Q: What is the target, and where does the binder sit on it?

A: It is a GCN5-related N-acetyltransferase. The site combines a helix, a neighbouring strand edge and nearby loops. All structures and outcomes here are computed, not measured, with each effect judged by comparing predicted interfaces.

Q: Here is the target sequence: MSSIPTDSYPAQYESRLTLKNGRQVLLRPIRHTDGPLLVDLFNKISPDSIYFRFLRPLQSLPEAMVHRFTHVDYRTEFALVAAVEEDGKDAVIAVGRYGYNPDDEHTDFAIAVRDDWQRLGLGRALLRRVLEIGSEHGIRRFWSLIDVRNENMRRMLAELGYEVRYSLRDGLFHTEILV

And here is the starting minibinder, 72 residues long: DKILELANRILDEAAEQFPSGVNFLIIHNVKNGKFSLPFSIEAKDGDDEDIKRRAKEFAEKFRRLLREIERQ

Here is the predicted structure of the unmutated complex.
Amino acid sequence: MSSIPTDSYPAQYESRLTLKNGRQVLLRPIRHTDGPLLVDLFNKISPDSIYFRFLRPLQSLPEAMVHRFTHVDYRTEFALVAAVEEDGKDAVIAVGRYGYNPDDEHTDFAIAVRDDWQRLGLGRALLRRVLEIGSEHGIRRFWSLIDVRNENMRRMLAELGYEVRYSLRDGLFHTEILV
Amino acid sequence: DKILELANRILDEAAEQFPSGVNFLIIHNVKNGKFSLPFSIEAKDGDDEDIKRRAKEFAEKFRRLLREIERQ
């Protein structure tokens, strides 16, 4: 079924995406060397975006998280970044990922888009690609906890074209995407 | 895209009216270009009768609106 070796960088998932404003971004799998680019992204997103991604305030991205997010098997854990050149340097402006969570035995998904790149169709395109890749690996259900105030995420999910189920408890939508 | 707008309205109003006092399932589905919007809401055991009544009225209101949209 899958021809991708564990731990091998899956270059076939690289692609270019043209956003609503005509700009192009590179979509590519995360690399284990992307730690500094993820830290840069974290430092450039707003406190609200940090909260909506992590459901708590964070002052910095812990080294253990950076390691976990960059060291994936590209099968049960996967991430796709959107990359651009800024001021002569590479920058990651968005990340979409999924990963198996043994605590609840779900495959969780998450997405973060730098605030100045939001509302250009990037988040939806990135999430769709991540879910498509997970589906190629046999994953049919993707889960997330979404704060009820996260209107951008709800709009994105409504426009994906998949079945989305919500359960509301304690100010959080327990959300399931079925592919 | 009236069904999509209704789904978001249901989610917004549910979050306002029932922030922690009820169990709640809303499903919206896009399959083969069609939306369906089944949903259910139920009060938790031990909730007072006011919360139970409001949850029932909420569900009936939006089921009626959905049926009207589906009629066109």

How do they meet?

A: The binder's first helix lies against target Val148, Arg154, Ala158, Tyr166 and Phe173, while its first strand forms backbone hydrogen bonds with target Val164 and Tyr166. Throughout, residues numbered above 72 are the target's, and the others are the binder's.

Q: The first step is H28L/N29R. What happens?

A: On the strand, His28 touches Ala158 and Tyr166 and pairs with the Val164 backbone, while Asn29 has no steady partner. Computed binding goes up, and this becomes the parent sequence, on which further swaps are made. Leu28 keeps Ala158 and the backbone bond, and Arg29 forms a salt bridge with Glu163, despite lying near positive Arg165. Phe24 also gains contact with Ser167. Either the greasier side chain or the new charge pair could be responsible.

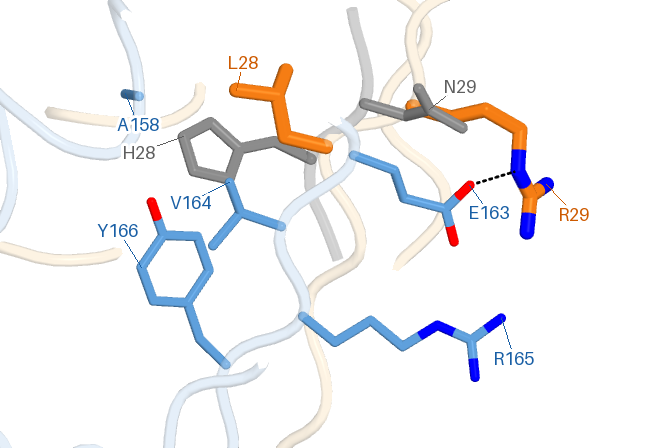
H28L/N29R, with old side chains in gray, new ones in orange, and target residues including Ala158, Glu163 and Arg165 in blue. The close-ups each come from a single predicted structure, whose polar contacts are dashed; a bond that most other predictions lack is treated as absent in the text.

Q: What about A15G, in the first helix?

A: Ala15 rests against Val148 and Phe173. The modelled interface deteriorates sharply, so the parent sequence stays. The binder can no longer be placed reliably, perhaps because glycine both removes a snug methyl group and loosens the helix.

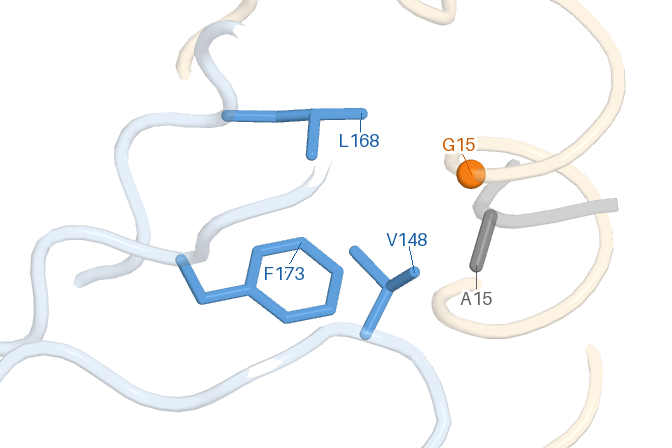
A15G beside target Val148, Leu168 and Phe173.

Q: How does F24Y/R29K fare?

A: Phe24, on the strand, contacts Ser167 and Leu168, and Arg29 pairs with Glu163. The variant comes out far behind in the prediction and is dropped. It has no dependable docked arrangement to inspect. The added hydroxyl may be awkward to bury, or lysine may reach Glu163 less well.

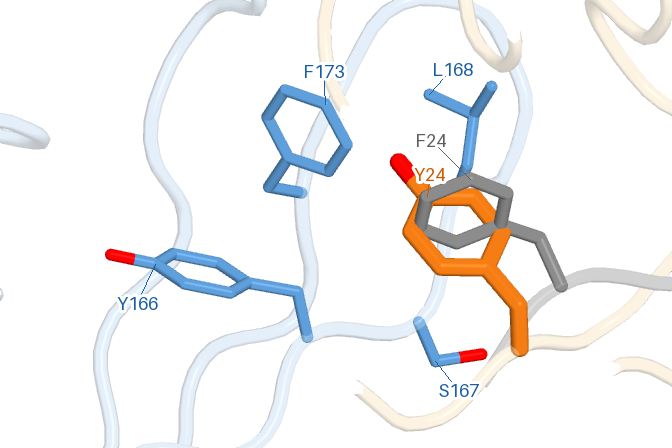
F24Y beside target Tyr166, Ser167, Leu168 and Phe173.

Q: And the single swap I27N?

A: Ile27 lies across Glu163 and Arg165 on the target strand. Computed binding goes down, so isoleucine stays. Asn27 still touches Glu163 and hydrogen-bonds to Arg165, and Leu25 picks up Arg165, but Phe24 loses Ser167. The new bond apparently does not replace a branched hydrocarbon covering the stems of these charged side chains.

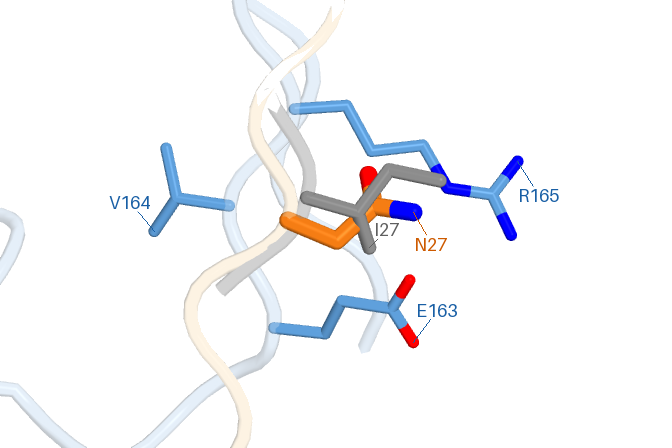
I27N beside target Glu163, Val164 and Arg165.

Q: What does L11H/L25R do?

A: Leu11 reaches from the helix to the rings of Tyr166 and Phe173, whereas Leu25 on the strand only grazes Tyr166 and Ser167. The pair is expected to reduce affinity greatly and is not kept. The binder's position becomes uncertain. Polar histidine may suit that aromatic patch poorly, though the added charge at 25 could also matter.

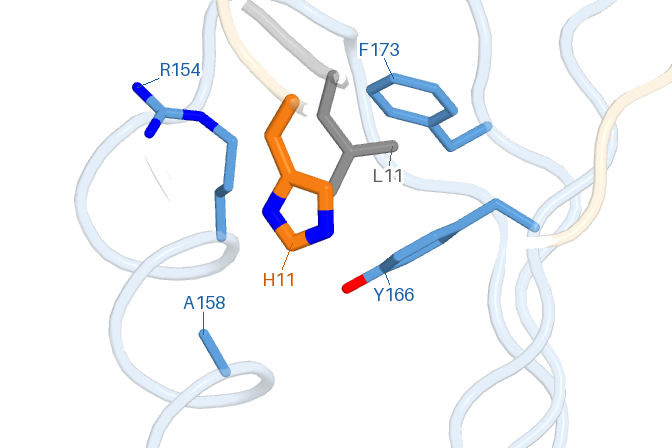
L11H among target Arg154, Ala158, Tyr166 and Phe173.

Q: And N8A/L11F?

A: Asn8 leans on Arg155, a helical turn from where Leu11 meets the two rings. Computed binding goes down steeply, and the parent sequence is unchanged. No trustworthy placement emerges. Phenylalanine may be too bulky here, but its effect cannot be separated from the loss of Asn8.

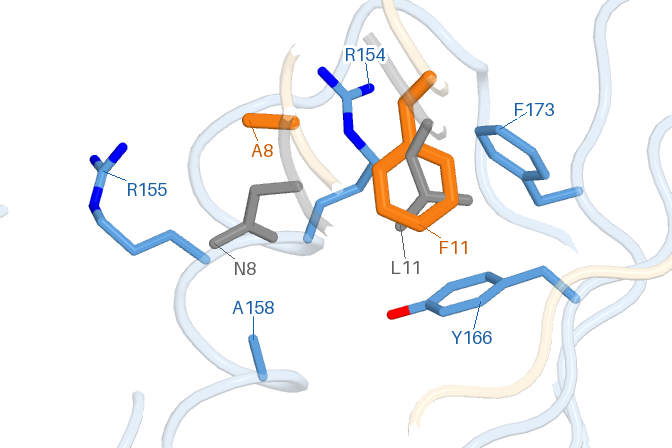
N8A/L11F near target Arg154, Arg155, Tyr166 and Phe173.

Q: What comes of L28N/R29D?

A: Leu28 touches Ala158 and bonds to the Val164 backbone, and Arg29 holds the salt bridge. This step lands far behind in the prediction and is set aside. With the docking unresolved, the reasons are guesses: asparagine puts a polar group on a nonpolar spot, and aspartate would face the like charge of Glu163.

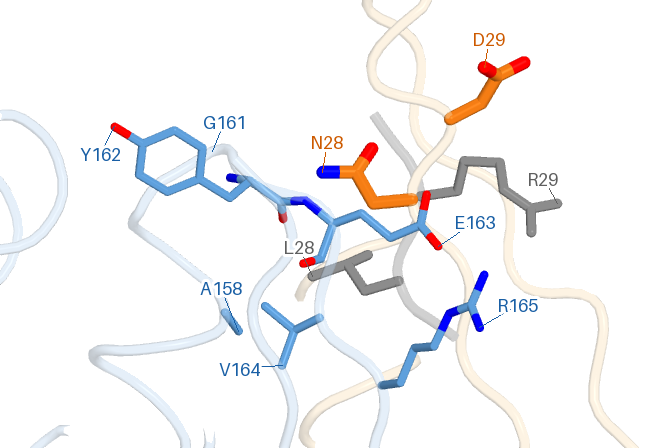
L28N/R29D, laid onto the parent sequence's pose, near target Ala158, Glu163, Val164 and Arg165.

Q: How about L25H/L28F?

A: Leu25 makes only glancing contact with Tyr166 and Ser167, while Leu28 sits on Ala158. The modelled interface deteriorates, so both leucines remain. His25 meets Arg165, and Phe28 reaches Ala158 and Tyr166, but backbone bonds vanish between position 28 and Val164, Ile26 and Tyr166, and Pro19 and Gly171. Phe24 also loses Ser167. The larger ring at 28 may be prying the strands apart.

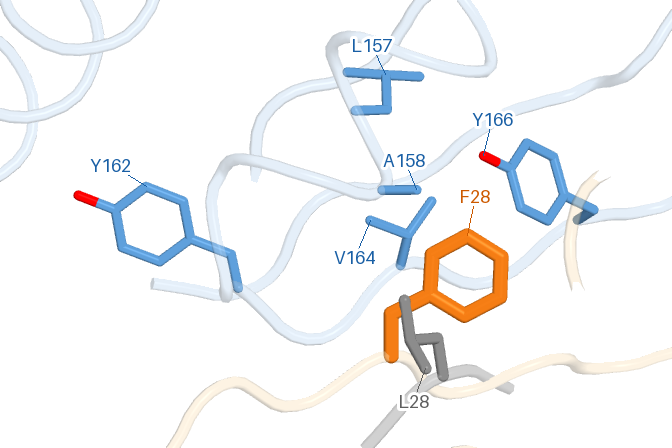
L28F among target Leu157, Ala158, Tyr162, Val164 and Tyr166.

Q: What follows from I26V?

A: Ile26 both bonds to the backbone of Tyr166 and presses against that residue. The swap is expected to enhance affinity and joins the parent sequence. Val26 keeps the hydrogen bond and gives up the packing. A smaller side chain may let the strands settle together, although the contacts alone do not explain the gain.

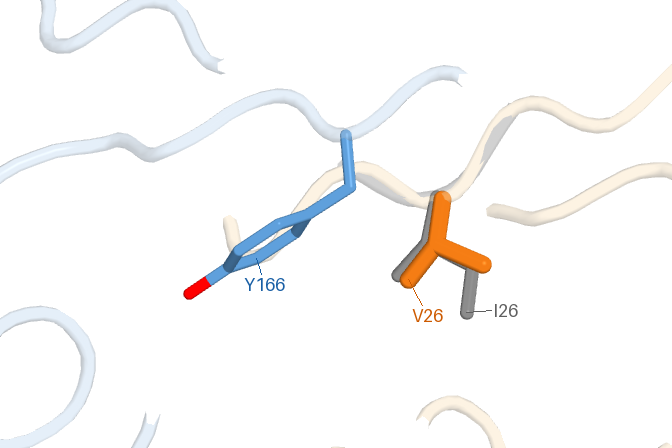
I26V next to target Tyr166.

Q: Where does N8R/F24W lead?

A: In the current parent sequence, Asn8 just brushes Arg154 and Arg155, and Phe24 nestles among Tyr166, Ser167, Leu168 and Phe173. Computed binding goes down a long way, and neither swap is kept. Arg8 lies near positive Arg155, Trp24 retains only Leu168 and Phe173, and Val30 loses Tyr162. Charge repulsion and an oversized ring are both plausible causes.

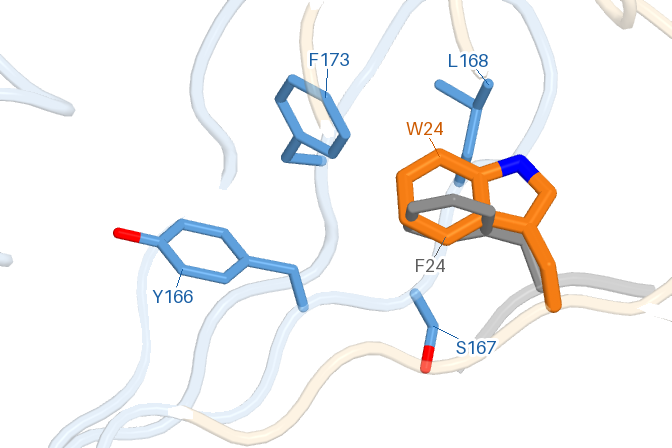
F24W against target Tyr166, Ser167, Leu168 and Phe173.

Q: What happens with L28I/F35Y?

A: Leu28 has its Ala158 contact and Val164 bond, and Phe35, on the second strand, hardly reaches Ala158. The modelled interface improves, and both swaps carry forward. Ile28 keeps the same partners, Tyr35 skims Ala158 and Gly161, and Val30 loses Tyr162. These contacts offer no clear explanation, though isoleucine's preference for strands may contribute.

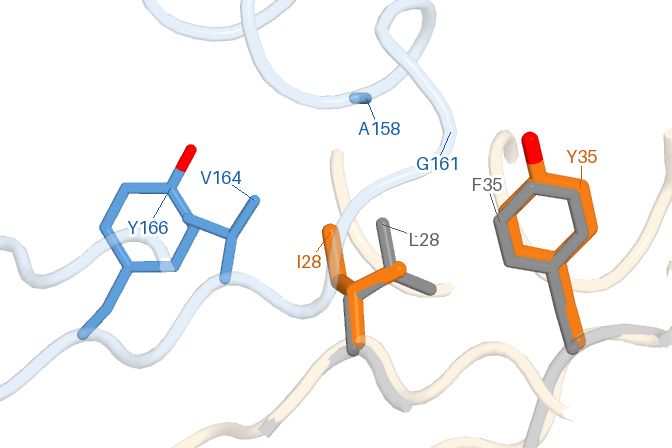
L28I/F35Y near target Ala158, Gly161, Val164 and Tyr166.

Q: And D12N, back on the helix?

A: Asp12 forms a salt bridge with Arg154 but also sits close to negative Glu151. The variant comes out ahead in the prediction and becomes the parent sequence. Asn12 hydrogen-bonds to Arg154, so the neutral amide probably preserves a useful link while removing the repulsion.

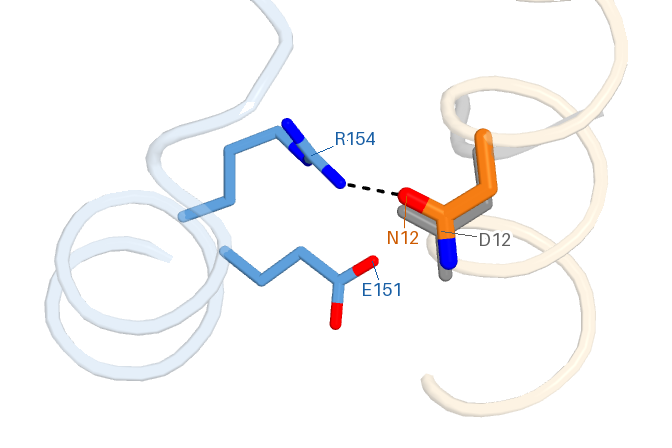
D12N with target Glu151 and Arg154.

Q: What is the effect of L4F/F24L?

A: Leu4, early in the helix, touches Ala158, and Phe24 contacts Tyr166, Ser167, Leu168 and Phe173. Computed binding goes up, and both swaps are adopted. Phe4 stays on Ala158, Leu24 keeps only Leu168, and Glu5 gains a salt bridge with Arg155. The helix may be seated more favorably, but neither swap can be credited alone.

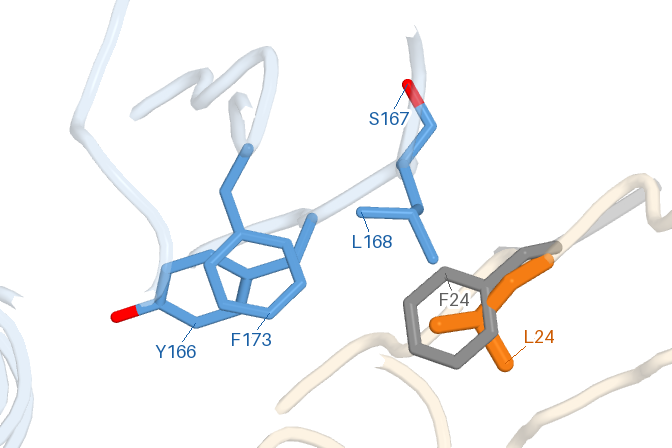
F24L beside target Tyr166, Ser167, Leu168 and Phe173.

Q: How does I27S turn out?

A: Ile27 still spans Glu163 and Arg165. The modelled interface deteriorates severely, so the parent sequence stands. Ser27 makes only faint contact with Glu163, Val164 and Arg165. Together with I27N, this suggests that the position needs nonpolar bulk.

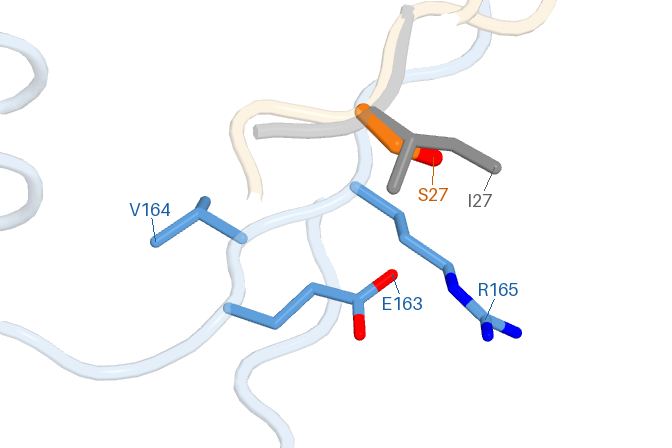
I27S facing target Glu163, Val164 and Arg165.

Q: What about A14E/A15F?

A: On the helix, Ala14 lightly touches Leu168 and Ala15 fits against Val148. The pair is expected to reduce affinity greatly and is discarded. The prediction settles on no reliable complex. Given A15G, position 15 may have room for a methyl group and little more, although Glu14 could share the blame.

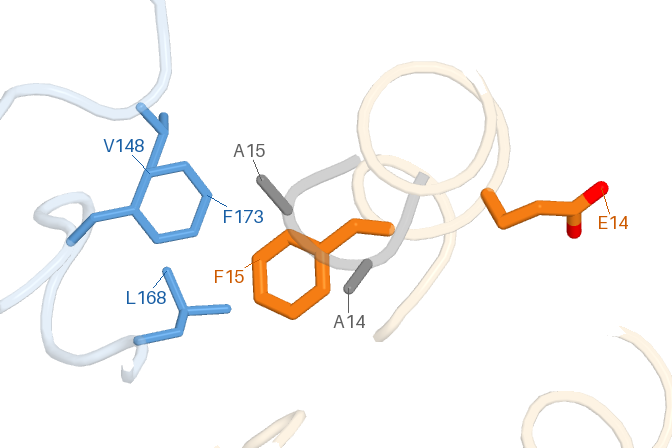
A14E/A15F, laid onto the parent sequence's pose, near target Val148, Leu168 and Phe173.

Q: Which design is best overall?

A: The one carrying L4F/D12N/F24L/I26V/H28I/N29R/F35Y. It comes out far ahead of the start in the prediction, with a confidently modelled interface. Its sequence is: DKIFELANRILNEAAEQFPSGVNLLVIIRVKNGKYSLPFSIEAKDGDDEDIKRRAKEFAEKFRRLLREIERQ

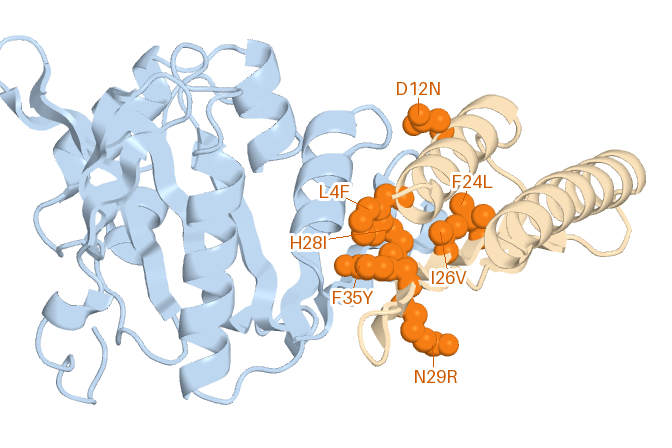
The whole final complex, with the target in pale blue, the binder in pale orange and side chains that differ from the start as orange spheres.

Q: So what does this target want from a binder?

A: The predictions favor a strand whose backbone pairs with target Tyr166 and Val164 through binder positions 26 and 28, with valine at 26 and isoleucine or leucine at 28. Between them, Ile27 covers Glu163 and Arg165. Flanking them in the best design, Leu24 meets Leu168 and Arg29 pairs with Glu163.

On the helix, they favor a hydrophobic residue at 4 over Ala158, leucine at 11 against Tyr166 and Phe173, and alanine at 15 against Val148. The target's charged patch is met by Glu5 at Arg155 and by neutral amides, with Asn8 bonding to Arg154 and Asn12 to both Glu151 and Arg154.

Single swaps argue against glycine at 15, small polar residues at 27 and aspartate at 12. Less certainly, because the swaps come in pairs, the predictions also disfavor rings at 11, 15 and 28, tyrosine or tryptophan at 24, asparagine at 28, and like charges facing Arg155 or Glu163.